The site on this Tol-pal system-associated acyl-CoA thioesterase, from Gammaproteobacteria, poses a mixed chemical problem. An N-terminal loop runs into a strand, presenting backbone groups that need hydrogen-bond partners amid acidic, basic and hydrophobic side chains. The binder is a nanobody. All structures and outcomes here come from computation, not measurement.

Target: MEQKIDTFELPIRVYYEDTDAGGIVYHSTYLNFMERARTEWLMAKGVNLNTHAATANEMFVVRKLEIEYLQPAYLCDDLVVRSSIIKRSRTRALFEQIIMRNDEVLTKGIVEIVALDVESRRPKALPKFF

Starting nanobody: QVQLVESGGGLVQAGGSLRLSCAASGRSFSSYVFAWFRQAPGKEREFVAAVLRSGSTNYADSVKGRFTISRDNAKNTVFLQMNSLKPEDTAVYYCAASRGGVLVGNEDSYDYWGQGTQVTVSS

This is the structural model for those sequences.
Amino acid sequence: MEQKIDTFELPIRVYYEDTDAGGIVYHSTYLNFMERARTEWLMAKGVNLNTHAATANEMFVVRKLEIEYLQPAYLCDDLVVRSSIIKRSRTRALFEQIIMRNDEVLTKGIVEIVALDVESRRPKALPKFF
Amino acid sequence: QVQLVESGGGLVQAGGSLRLSCAASGRSFSSYVFAWFRQAPGKEREFVAAVLRSGSTNYADSVKGRFTISRDNAKNTVFLQMNSLKPEDTAVYYCAASRGGVLVGNEDSYDYWGQGTQVTVSS
């Protein structure tokens, strides 16, 4: 078991657009919060998302996602998405993404990312910053 | 924004213990990730430990098991308990904070820094 110093934490505020009429976050919106965190993680690693596909001939896609909803989030909640890589191979990385309110875990995700060659659309080696 | 002031540094013999404090002034202490970094003479500044908004902690391999980071949200203070100190731990220790997205071990993720406190471990 290892604590990862490459752990990434992103704060997120729940807005009206994230919730139903009762002020509860839609189940699909948690996936969007996780995607924002992965996007911010890439930018923190130095990736320019506007140009990366063209300059590196690679793009990152979700191949598989498993999600567990434990507790709801509410309008105006301050959440954090904690992201870390728990497993990697040459072409794939497995993100563990935990959405929390304070010390309470609300949602857990296991997200499998694949690097693709932009031209061929086939899997390619992940860059070393993964 | 937050201002950070470290204290508790000093001279200690190898094998000894020291507790650093980082007093944070400003609003929204609980919304920050805090970390300690250190810089020895002639070396690059390196990550030591972080405490996340949830209270979860991360440590550099070189200090794991010997150092403990904690935060006291009521006192707006971050601590670094350093046990089993070695001469290699001699450095200026900096408290750092970020309110945004944070790659925990990456100093570029931290926007606010203290002025540092010297820790010297004699053999």

Numbering is sequential along each chain, not by an antibody scheme, and residues are the nanobody's unless marked as the target's. Each variant is compared with the parent sequence, the best design so far.

Problem: What do R53Q in CDR2 and L103I and V104M in CDR3 do together?

Solution: Predicted binding is much weaker, and no reliable pose emerges. In the parent, Arg53 forms a salt bridge with target Glu9, Leu103 packs against target Asp6, Phe8 and Lys45, and Val104 pairs backbones with target Thr7. Glutamine lacks the charge for that bridge, but no mutation is isolated.

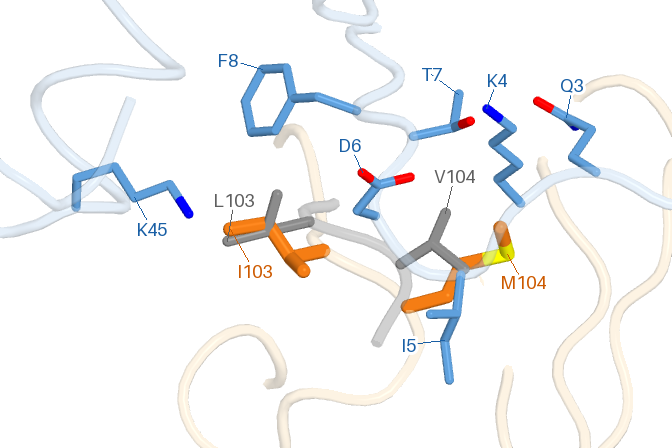
L103I and V104M beside target Thr7, Phe8 and Lys45, with old side chains gray, new ones orange and target residues blue. The close-ups each come from a single predicted structure, whose polar contacts are dashed; the text counts only contacts that most of the models share.

Problem: How does V104G fare alone?

Solution: It makes predicted binding much weaker, leaving the pose uncertain. Val104 also packs against target Thr7. Glycine removes that side chain and probably loosens the paired backbone.

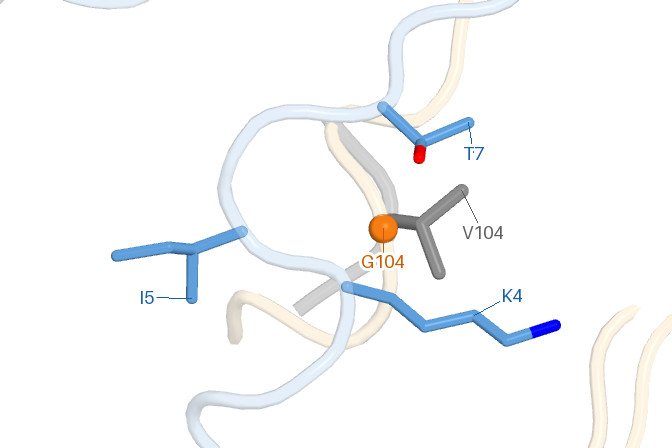
V104G with target Lys4, Ile5 and Thr7.

Problem: What follows from combining R53K, S54V and L103I?

Solution: Predicted binding is far weaker, without a dependable pose. Lysine keeps Arg53's charge but shortens its reach, valine enlarges Ser54 beside target Met100, and isoleucine moves Leu103's branch toward the backbone. Any could be responsible.

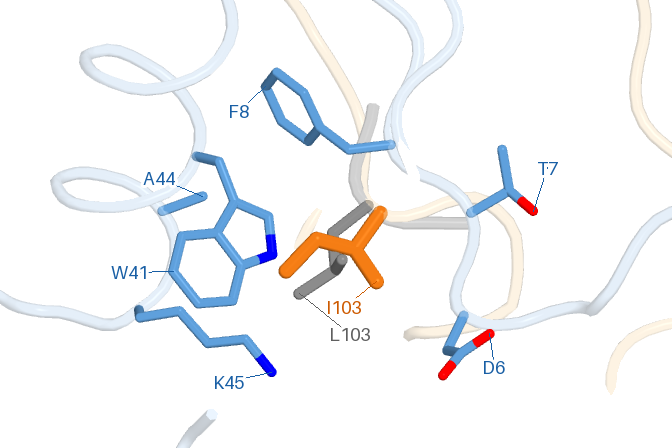
L103I with target Asp6, Phe8 and Lys45.

Problem: What is the effect of V102I in CDR3?

Solution: Predicted binding becomes much weaker, and the nanobody cannot be placed confidently. Val102 pairs backbones with target Glu9. Isoleucine adds just one carbon, suggesting little spare room here.

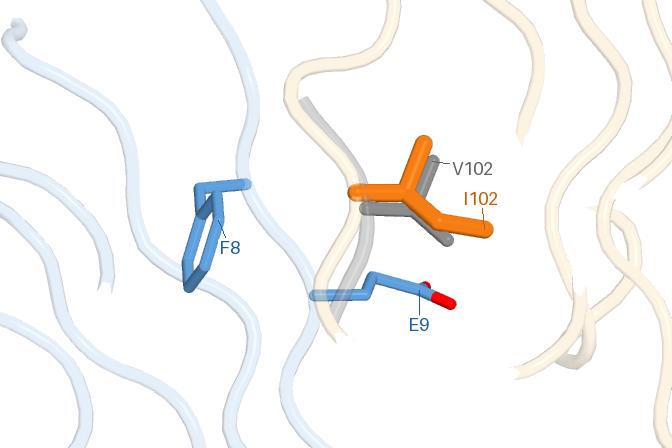
V102I with target Phe8 and Glu9.

Problem: How does G105S in CDR3 compare?

Solution: Predicted binding is stronger, so this becomes the parent. Gly105 paired backbones with target Ile5, whereas serine, with its added hydroxyl, hydrogen-bonds to target Asp6. Asn58 switches its hydrogen bond from target Lys4 to target Thr7, and framework Phe47 leaves target Ile5. The gain may reflect this wider rearrangement.

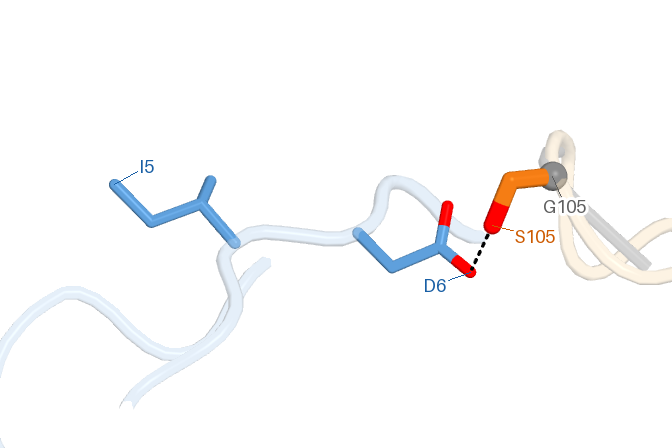
G105S with target Ile5 and Asp6.

Problem: What happens with S56K in CDR2?

Solution: The variant has weaker predicted binding. Ser56 hydrogen-bonds to target Arg82, while lysine only packs against it. Losing that bond and bringing positive charges together probably both hurt.

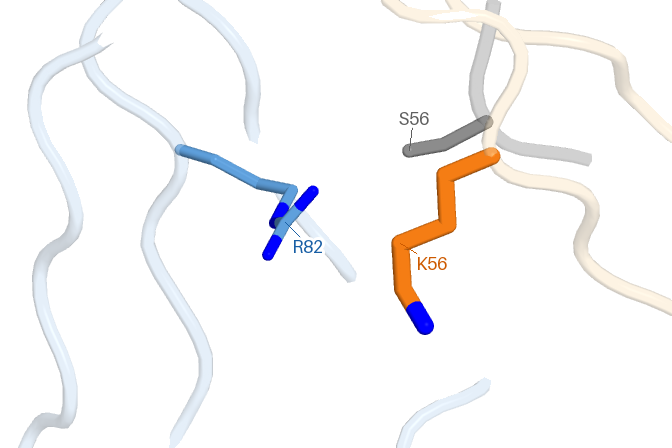
S56K with target Arg82.

Problem: What do S54H and the CDR3 mutations R99N and G100L do together?

Solution: Predicted binding is about the same, and the parent stays. His54 keeps serine's contact with target Met100, adds target Val80 and hydrogen-bonds to target Asn102's backbone. Arg53, however, loses its backbone hydrogen bond to target Glu9 and some packing, perhaps cancelling the gain. Positions 99 and 100 remain peripheral.

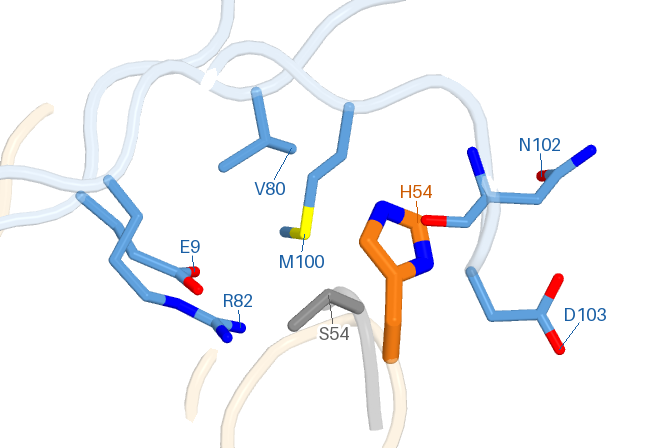
S54H with target Val80, Met100 and Asn102.

Problem: Where do S56L, V102I and L103I lead?

Solution: They give much weaker predicted binding and no trustworthy pose. Leucine cannot replace Ser56's hydrogen bond to target Arg82, and V102I was already very damaging alone, so L103I cannot be judged.

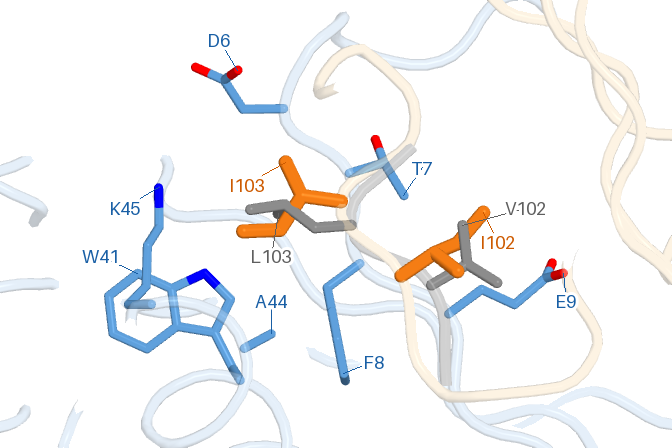
L103I and V102I with target Phe8, Glu9 and Lys45.

Problem: How does the set R53K, N58Y and R99L perform?

Solution: Predicted binding is far weaker, and the pose shifts. Lys53 pairs with target Asp78 instead of target Glu9. Tyr58 trades asparagine's hydrogen bond to target Thr7 for one to target Glu9 and packs against target Lys4 and Thr7, while Leu99 stays marginal. Losing the original salt bridge may contribute.

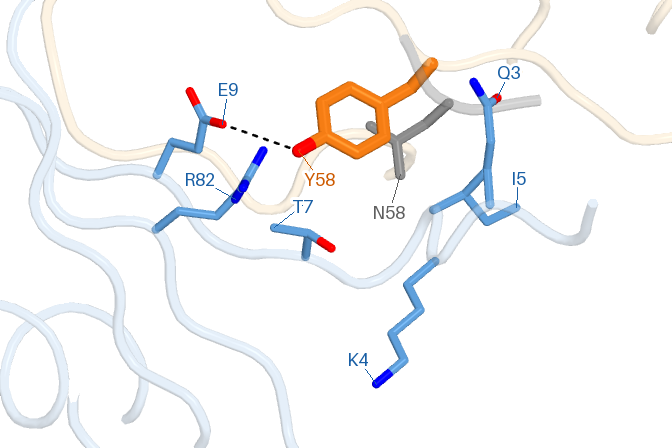
N58Y with target Lys4, Thr7 and Glu9.

Problem: What results from R53H, S105R and N106H?

Solution: Weaker binding is predicted. His53 preserves arginine's packing and backbone hydrogen bond but not its salt bridge to target Glu9. Arg105 gives up serine's bonds to target Asp6, although His106 gains one. Either loss could matter.

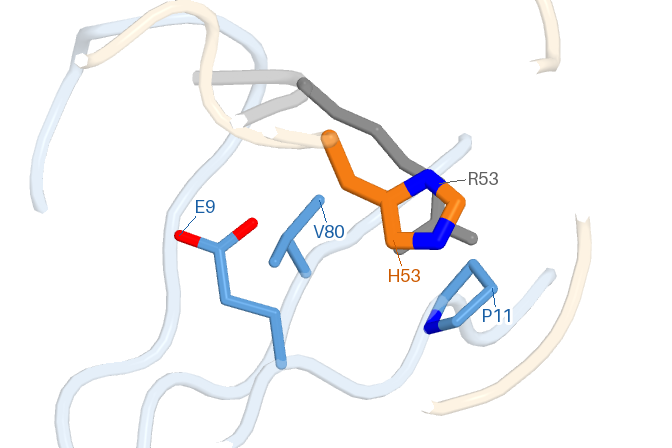
R53H with target Glu9, Pro11 and Val80.

Problem: How does V102Y fare?

Solution: Predicted binding is much weaker, with no credible pose. Like isoleucine, tyrosine is larger than valine and may crowd the backbone pairing with target Glu9.

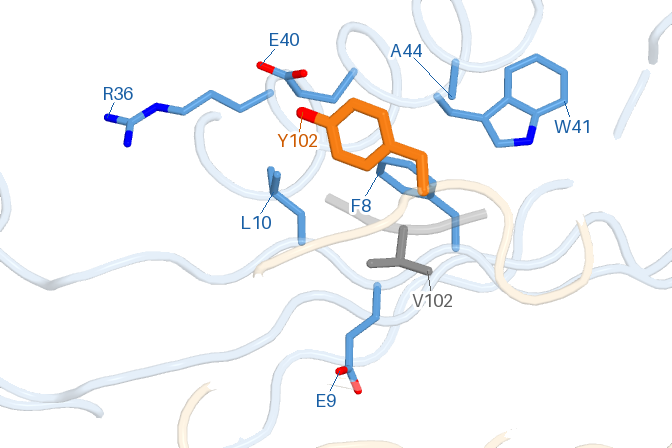
V102Y laid onto the parent's pose, with target Phe8, Glu9 and Trp41.

Problem: What is the joint effect of N58V, S98D and V104I?

Solution: Predicted binding is stronger, and all three carry forward. Val58 exchanges a hydrogen bond to target Thr7 for packing against target Gln3 and Ile5. Ile104 retains valine's contacts with target Thr7, and position 98 still has no steady partner. Phe47 regains target Ile5 and Ser54 hydrogen-bonds to target Arg82, though Arg53 loses some contacts. Better hydrophobic packing is a plausible cause, but no mutation is isolated.

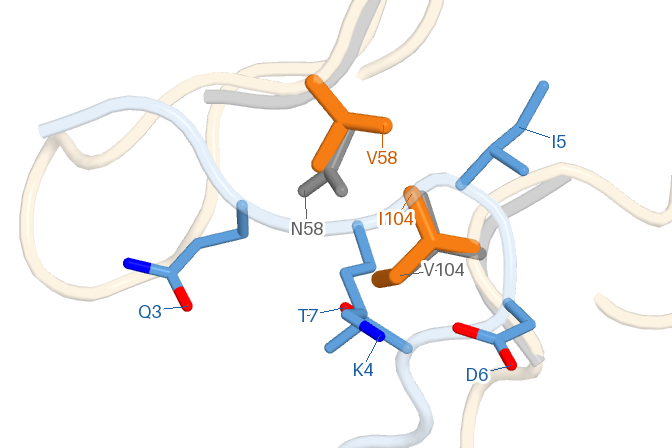
V104I and N58V with target Gln3, Ile5 and Thr7.

Problem: What do L52F, S54K and V102P do together?

Solution: The result is much weaker predicted binding and an unresolved pose. Proline lacks the amide hydrogen that Val102 can offer target Glu9's backbone. Lysine puts positive charge near target Arg82, and phenylalanine enlarges Leu52 beside target Gln3 and Glu9. Each is a possible cause.

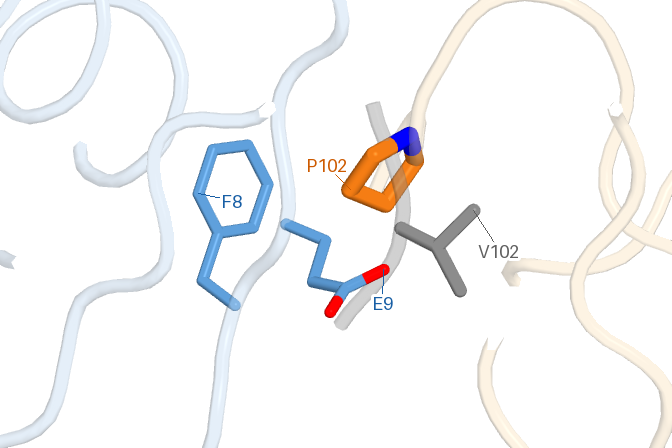
V102P laid onto the parent's pose, with target Phe8 and Glu9.

Problem: What does S105G do in this parent?

Solution: Predicted binding is essentially unchanged, so the parent stays. Ser105 now packs against target Ile5 and hydrogen-bonds to its backbone, and glycine substitutes a backbone pairing with the same residue. Serine's earlier advantage seems to depend on context.

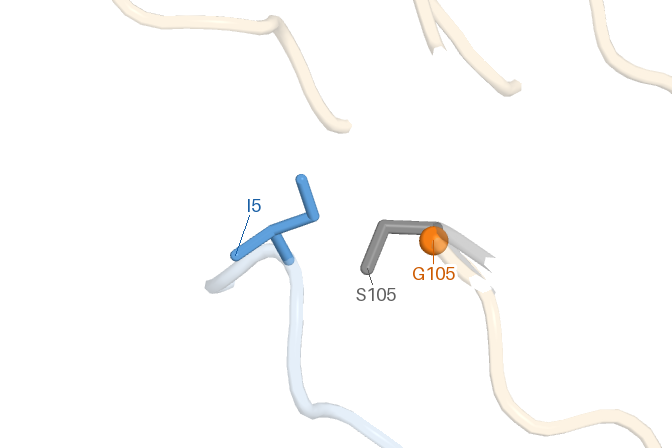
S105G with target Ile5.

Problem: How do S54D, S105G and D108N fare together?

Solution: Stronger binding is predicted, making this the parent. Asp54 turns serine's hydrogen bond to target Arg82 into a salt bridge, despite the like charge of nearby target Glu9. Gly105 pairs with target Ile5, and position 108 has no steady contact before or after. Since S105G alone was neutral, the salt bridge is a likely cause, though D108N may contribute.

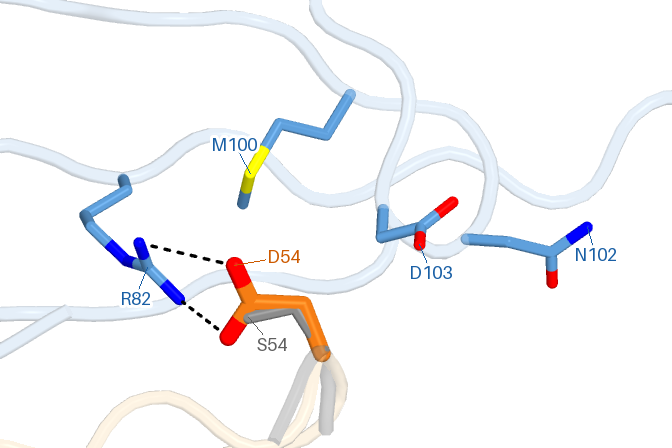
S54D with target Arg82, Met100 and Asp103.

Problem: What follows from V33I in CDR1 with T57V and V58P in CDR2?

Solution: Predicted binding is weaker. Ile33 gains packing against target Glu9, but Val57 loses threonine's backbone pairing with target Met1 and Gln3, and Pro58 keeps target Gln3 while losing target Ile5. A poorer grip on the N-terminus may outweigh the gain.

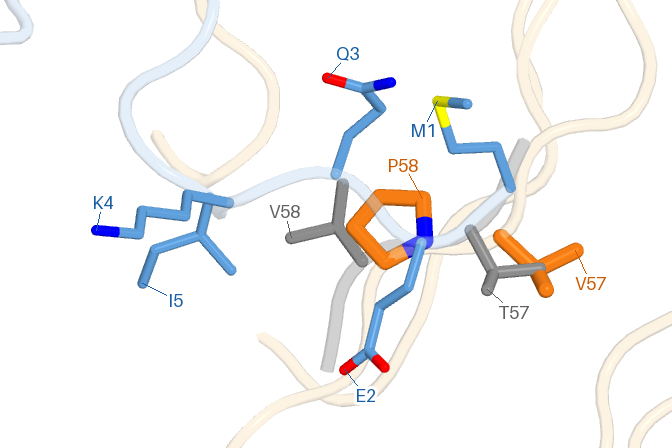
V58P and T57V with target Met1, Gln3 and Ile5.

Problem: What does V33A do alone?

Solution: It gives weaker predicted binding. Val33 only grazes target Glu9, and alanine makes no steady contact. So small a change at the interface hardly explains the result; valine may support neighbouring loops.

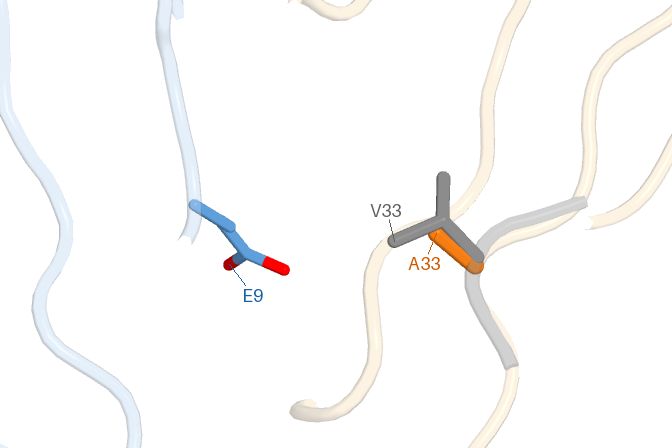
V33A with target Glu9.

The best design carries S54D, N58V, S98D, V104I and D108N, with glycine restored at 105. Its predicted binding is much stronger than the starting nanobody's, and its interface is modelled with confidence.

Final nanobody: QVQLVESGGGLVQAGGSLRLSCAASGRSFSSYVFAWFRQAPGKEREFVAAVLRDGSTVYADSVKGRFTISRDNAKNTVFLQMNSLKPEDTAVYYCAADRGGVLIGNENSYDYWGQGTQVTVSS

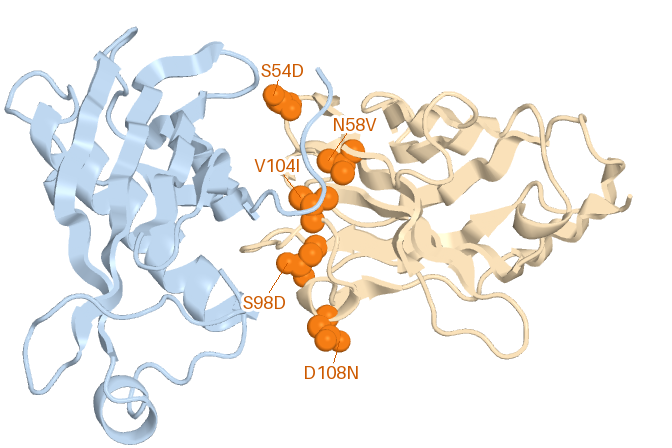
The final complex, with the target pale blue, the nanobody pale orange and side chains that differ from the start as orange spheres.

For this target, the predictions favor a CDR3 that pairs backbones with target Ile5, Thr7 and Glu9. It uses valine at 102, valine or isoleucine at 104, and glycine or serine at 105, while Leu103 packs against target Phe8 and Lys45. In CDR2 they favor complementary charge and hydrogen bonding: Arg53 for target Glu9, and Asp54 with Ser56 for target Arg82. Thr57's backbone and hydrophobic Val58 hold the target's N-terminus, joined by framework Phe47 on target Ile5 and Lys64 bridging to target Glu2.

The predictions argue against larger side chains at 102, glycine at 104, lysine at 56 and alanine at 33. Replacing Arg53 or Leu103, or putting proline at 58 or 102, also looks unfavorable, although these were tried only in combinations.